# Mutations in a nanobody modelled against an Arcanobacterium UPF0102 protein

A tyrosine on a β-strand, close to a loop proline, marked the site examined on UPF0102 protein SAMN04489737_1668 from Arcanobacterium. All structures and effects were computed, not measured, by predicting each complex and assessing its interface.

Target: METLNNRQSLGAWGEETASRYVQSRGWAVLDRNWRSPAGELDIVAYDPARDALVAIEVKTRRCIRYGAPEEAVTGQKIERIRRAFGHWQHIQRRRAARIAIDVIAITARTVDDFRLNHIRNVA

Starting nanobody: QVQLQESGGGLVQAGDSLRLSCTTSGSISSDGFIGWFRQAPGEEREFGASIDSSGGTLYADSVKGRFTISRDNAKNTVYLQMNSLKAEDTAVYYCAAIDIWRRGGLEINKYWGQGTQVTVSS

The two are predicted to dock like this:
């Protein structure tokens, strides 16, 4: 059983967990941990039901007890994601008719005991 | 170009089974998949199940264990076997092919069938 003892392990686990979640909902994962001069994108995926390219910001935290309020992604962070996503789209030579930014927030006690909140269309 | 033709919908009682068929014409890339989505009145279209070119399958939690997706390559047909149907499974069921290409740029080609109604009465 994988542990959540450090930030690198926690972050990697969280991104993998988010990737599996969106795939289980029928999405196609296109890129992960994509980097550019404008910033980074955690996951880029295609959601067939929305017919949209979606940039997904993954936030993972460890907790002792559930119930603490989740922190929102700041407007400043959203704008950085928007810029990076524009760059991604340009490099792919794709003009999406529909795009979205989603947040997946994961709060974990252990790798086997976690909660996932998928916040659609934050931008 | 890919064309999709669905069949097998109908009116059944809770607990019954139905098998949906989706016959495909044309081909999709190795990175593509064929799947079933459904839409109840007043709701968004939601994922049900998919099968990729390697035979890998995925299921939504709401149907896992009750629905089975399969493919007959000789007939170019994808099947959705729906067992233990519930009233909440009532929806229009759409076959979809999602074809993803990364040759000189990203292309996402999406093909939808016309839909087949499944109604599960209590």
């Amino acid at each position: 059983m994988e542990t959540l003892n450090n930030r690198q392990s926690l972050g990697a686990w969280g991104e993998e967990t988010a990737s599996r979640y969106v795939q289980s909902r029928g999405w196609a994962v296109l890129d992960r941990n994509w980097r550019s001069p404008a910033g980074e994108l955690d996951i880029v995926a295609y959601d067939p039901a929305r017919d949209a390219l979606v940039a997904i910001e993954v936030k993972t935290r460890r907790c002792i007890r559930y119930g603490a309020p989740e922190e929102a992604v700041t407007g400043q962070k959203i704008e950085r994601i928007r810029r990076a996503f524009g760059h991604w789209q340009h490099i792919q030579r794709r003009r999406a008719a529909r795009i979205a930014i989603d947040v997946i927030a994961i709060t974990a006690r252990t790798v086997d005991d976690f909660r996932l909140n998928h916040i659609r269309n934050v931008a | 170009q890919v064309q999709l033709q669905e069949s097998g919908g109908g009116l059944v009682q809770a607990g019954d089974s139905l098998r949906l068929s989706c016959t495909t014409s044309g081909s999709i890339s190795s990175d593509g998949f064929i799947g079933w989505f459904r839409q109840a009145p007043g709701e968004e279209r939601e994922f049900g199940a998919s099968i990729d070119s390697s035979g890998g399958t995925l299921y939504a939690d709401s149907v896992k264990g009750r629905f089975t997706i399969s493919r007959d390559n000789a007939k170019n047909t994808v099947y959705l076997q729906m067992n233990s149907l519930k009233a909440e499974d009532t929806a229009v069921y759409y076959c979809a092919a999602i074809d993803i290409w990364r040759r000189g740029g990203l292309e996402i080609n999406k093909y939808w069938g016309q839909g087949t109604q499944v109604t599960v009465s209590s």

Numbering ran sequentially along each chain, without an antibody scheme. Initially, the binder's framework residues F37 and W112 lay against target P48, F47 covered target S24, R25 and G26, and E44 paired with target R120. CDR3 reached target L30, Y46 and Q92. Each mutant was compared with the template, the best design up to that point.

## I108->V

The model suggested that I108->V hindered recognition of the target. In CDR3, isoleucine had rested against target Y46. Valine also reached target L30 and R94, but binder R102 lost its salt bridge to target D31, and binder L106 its backbone hydrogen bond to target Q92. The shorter side chain may have shifted the loop.

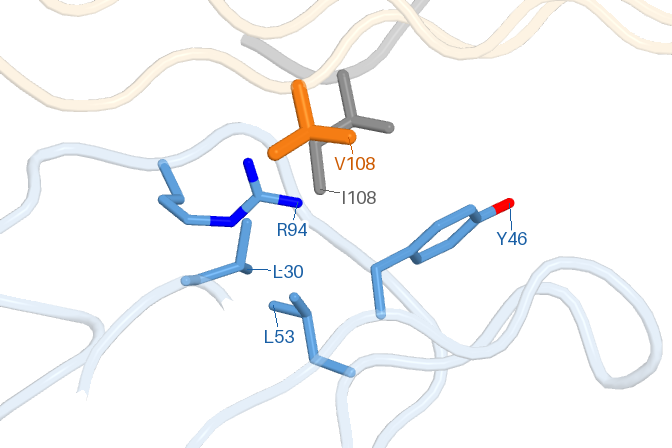
I108->V with target L30, Y46, L53 and R94, showing the old side chain in gray, the new in orange and target residues in blue. Here and below, any dashes link polar atoms that lie close in one sampled model; the description keeps to bonds found in a majority of the models.

## L106->H

L106->H gave a complex predicted to be much looser than the template's. This CDR3 leucine had lain against target W88 and Q92. Histidine hydrogen-bonded to target Q92 and the L30 backbone but left W88, and binder R102 again lost its salt bridge. The polar contacts apparently could not compensate for these losses.

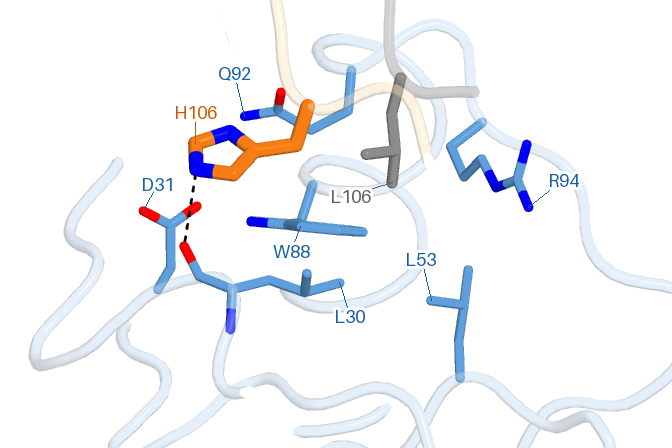
L106->H with target L30, W88, Q92 and R94.

## F33->L

Once F33->L was introduced, the computed interaction weakened. The CDR1 phenylalanine had grazed target G26, A28 and P48, whereas leucine made no lasting contact. A flat ring probably filled this space better.

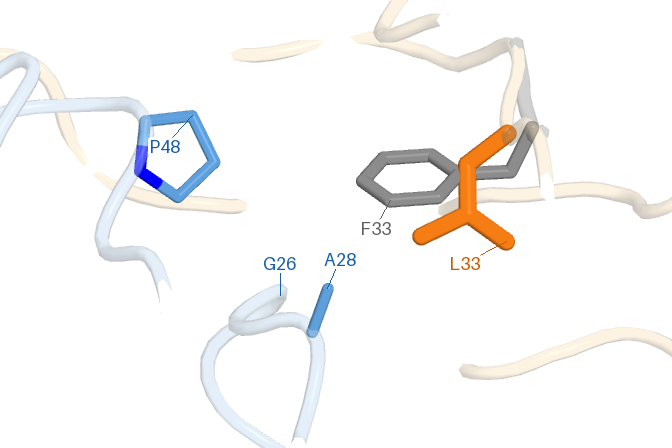
F33->L with target G26, A28 and P48.

## R102->I

The R102->I mutant was predicted to associate far less readily than the template. Arginine in CDR3 had bonded to target D31 and the L30 backbone, which an isoleucine side chain cannot do. The mutant could not be placed reliably, so this explanation remained an inference.

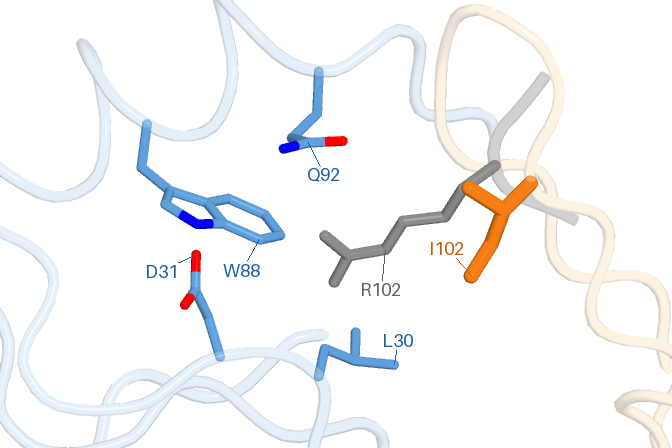
R102->I with target L30, D31, W88 and Q92.

## F33->Y/G104->R/E107->P/K110->T

F33->Y/G104->R/E107->P/K110->T improved predicted binding and became the template. Y33 added a hydrogen bond to the backbone of target G26. In CDR3, R104 lay along target Q92 and R93 despite the like charge, and P107 brushed target R95. T110 hydrogen-bonded to target Y46, replacing a lysine that had paired with target D51 but sat near positively charged R94.

Binder W101, G105 and I108 gained backbone hydrogen bonds to the target's R93–R95 loop, while binder R102 released target L30 and D31. No single mutation could be credited from this comparison.

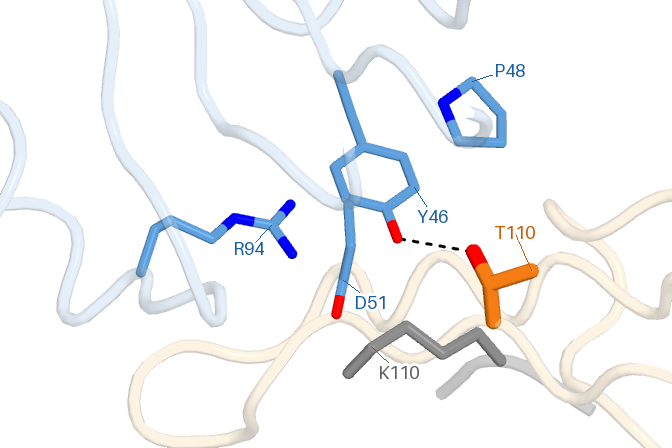
K110->T with target Y46, P48, D51 and R94.

## T110->F

According to the model, T110->F strongly hindered recognition. The threonine's hydrogen bond to target Y46 was no longer possible, and no dependable binding geometry emerged. The ring may have been too bulky here.

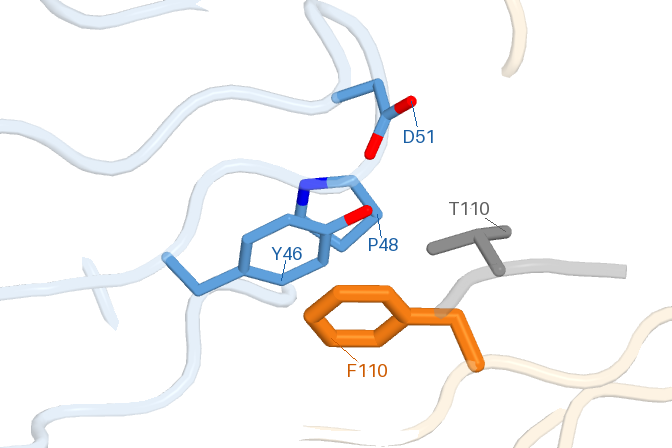
T110->F with target Y46, P48 and D51.

## N109->Y

N109->Y was predicted to bind much more loosely than the template. The CDR3 asparagine had only skimmed target Y46, and the mutant's placement was uncertain, so the contacts did not explain the loss.

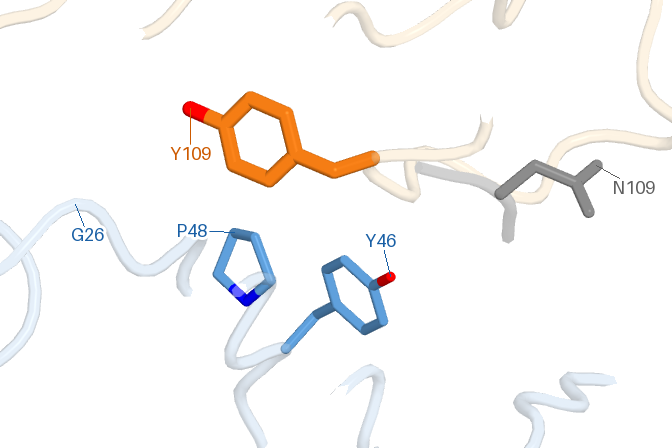
N109->Y, overlaid on the earlier design's pose, with target G26, Y46 and P48.

## Y33->F/R104->G/P107->E/T110->V

With Y33->F/R104->G/P107->E/T110->V in place, the computed interaction was essentially unaltered, and the template was retained. F33 and V110 lost the hydrogen bonds to target G26 and Y46, G104 only grazed target R93, and the backbone bonds to that loop disappeared. In exchange, E107 lay against target R95, and binder R102 and L106 returned to target L30 and W88.

This mutant differed from the starting nanobody only by valine at position 110. Replacing that lysine with a small, uncharged residue therefore seemed sufficient for much of the earlier gain.

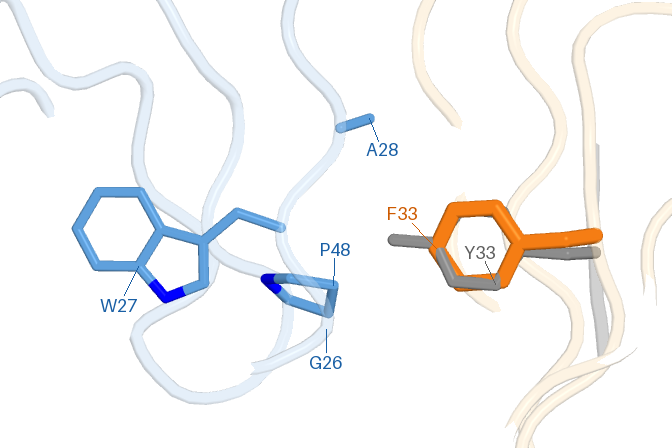
Y33->F with target G26, W27, A28 and P48.

## Y33->R/I100->K/R104->G/G105->V

The Y33->R/I100->K/R104->G/G105->V mutant was expected to associate far less readily than the template. R33 lost the bond to target G26. In CDR3, K100 traded contact with target A28 for a backbone bond to R94, G104 retained only glancing contacts, and V105 touched target R93 without glycine's backbone bond. Losing the ring at 33 may have contributed, but the effects were inseparable.

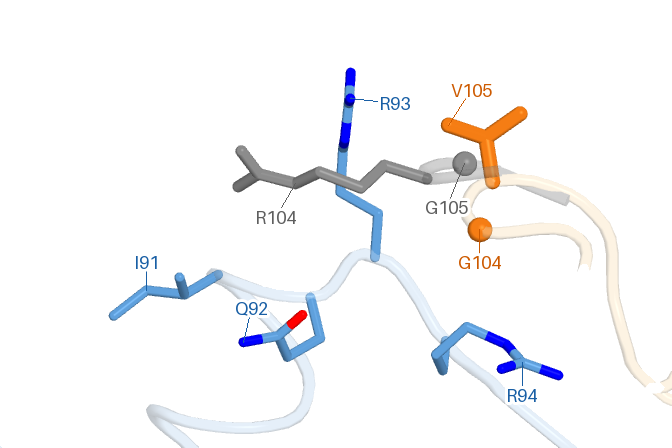
R104->G/G105->V with target I91, Q92, R93 and R94.

## G105->S

G105->S made no appreciable difference to predicted binding and was not kept. Serine only brushed target R93, without glycine's backbone hydrogen bond, suggesting that this bond was dispensable.

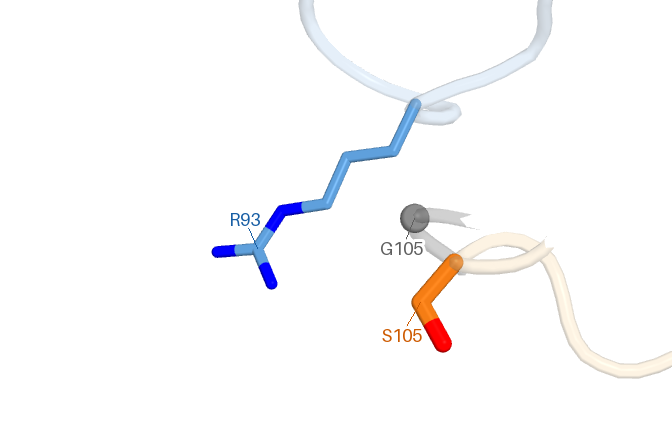
G105->S with target R93.

## Y33->H/R102->E/R104->T/I108->Y

Modelling indicated that Y33->H/R102->E/R104->T/I108->Y hindered recognition. E102 formed a salt bridge with target R94. Y108 kept isoleucine's contacts with target Y46 and R95, reached L30 and L53, and hydrogen-bonded to R94. However, H33 and T104 disengaged from the target, and binder W101 lost its bond to R94. These losses may have outweighed the gains.

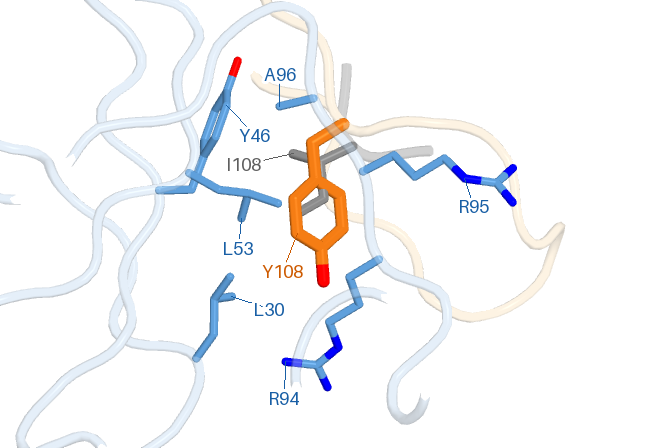
I108->Y with target L30, Y46, L53, R94 and R95.

## R102->D/G105->W/I108->V/T110->F

R102->D/G105->W/I108->V/T110->F was predicted to be far looser than the template. The replaced residues had contacted target Y46 and R93–R95, but the mutant had no reliable placement for comparison. T110->F and I108->V had each been unfavorable alone, the latter in the starting design.

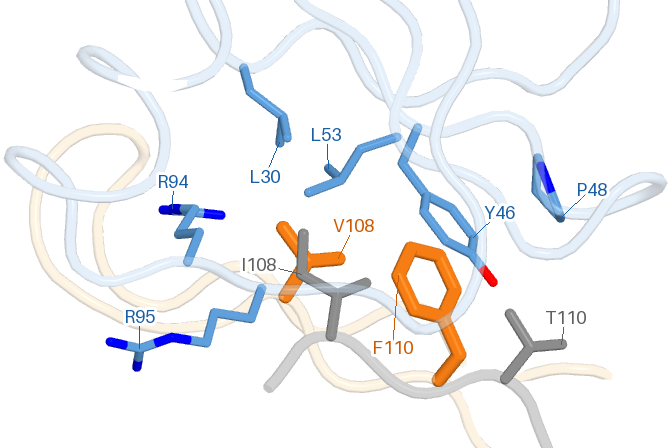
I108->V/T110->F with target L30, Y46, P48, R94 and R95.

## L58->A

After L58->A, the modelled interaction persisted at about the same strength, and the template stood. A faint CDR2 contact with target Q23 vanished, while binder Y33 settled against target A28. Position 58 appeared peripheral.

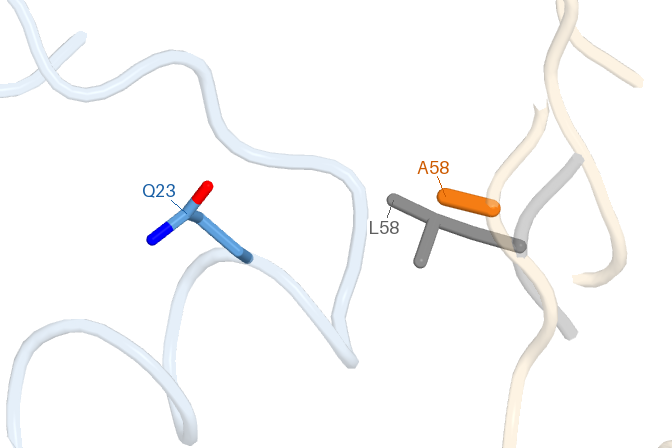
L58->A with target Q23.

## N109->F

The N109->F mutant was predicted to associate much less readily than the template. As with tyrosine, no credible pose replaced the one in which asparagine skimmed target Y46. An aromatic ring here might have disturbed the conformation of CDR3.

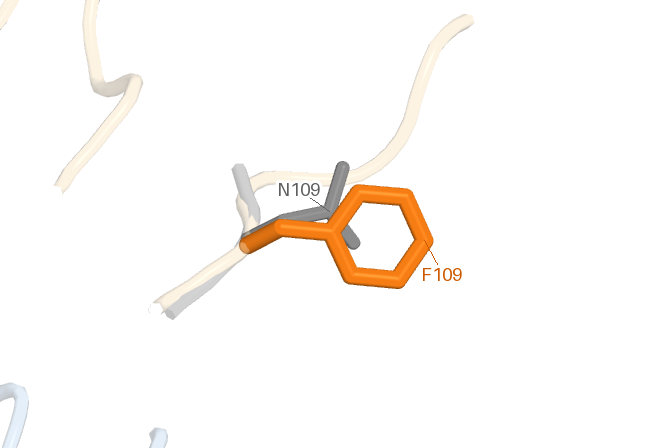
N109->F, with no target residue close enough to be drawn.

## N109->K

N109->K improved computed binding and was carried forward. Lysine made only light contact with target Y46 and D51, although its flexible, positive side chain could plausibly complement the aspartate. Binder G105 switched its backbone bond from target R93 to R95, and binder W101 lost its bond to target R94. Binder P107 and T110 settled against target R95 and P48, respectively, so the benefit may have been partly indirect.

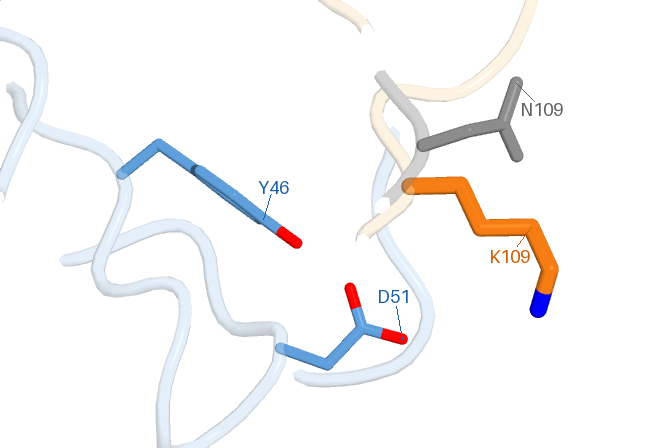
N109->K with target Y46 and D51.

## W101->P

The model suggested that W101->P enhanced recognition, and the mutation was kept. Tryptophan had merely grazed target R94, whereas the proline backbone accepted a hydrogen bond from it. Binder Y33 gained a bond to the target A28 backbone, and binder R104 gained bonds to target Q92. Proline may have stiffened CDR3 in a suitable shape.

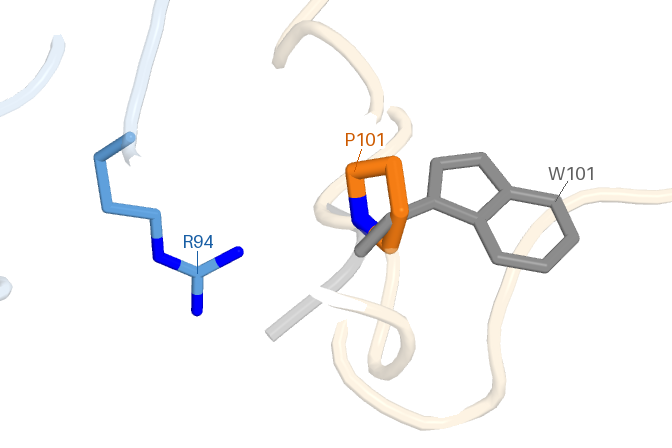
W101->P with target R94.

## The resulting design and the target's preferences

The best design carried F33->Y/W101->P/G104->R/E107->P/N109->K/K110->T. Its interface was modelled with confidence, and its predicted binding was far better than that of the starting nanobody.

Final nanobody: QVQLQESGGGLVQAGDSLRLSCTTSGSISSDGYIGWFRQAPGEEREFGASIDSSGGTLYADSVKGRFTISRDNAKNTVYLQMNSLKAEDTAVYYCAAIDIPRRRGLPIKTYWGQGTQVTVSS

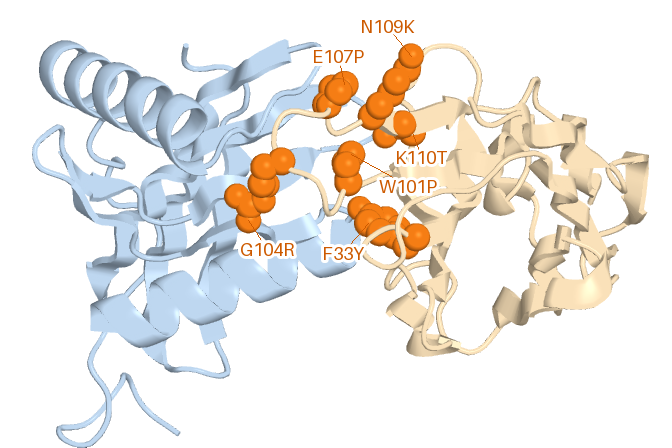
The final complex, with the target in pale blue, the binder in pale orange and side chains differing from the start as orange spheres.

The predictions favored hydrophobic cover for target Y46 and P48, supplied by binder F37, I98 and I108, beside a small, uncharged threonine or valine at binder 110. Framework F47 against target S24–G26 and E44 opposite target R120 were present in both the starting and final complexes but were never varied. Binder position 33 suited tyrosine or phenylalanine near target G26 and A28, and position 109 suited lysine near target D51. The target's Q92–R95 segment was held largely through backbone hydrogen bonds, with proline favored at binder 101 and glycine or serine tolerated at 105.

The predictions argued against aromatic rings at binder 109 and phenylalanine at 110. In the starting design, they also disfavored leucine at 33, isoleucine at 102, histidine at 106 and valine at 108. New contacts at one position were a poor guide when contacts elsewhere were lost.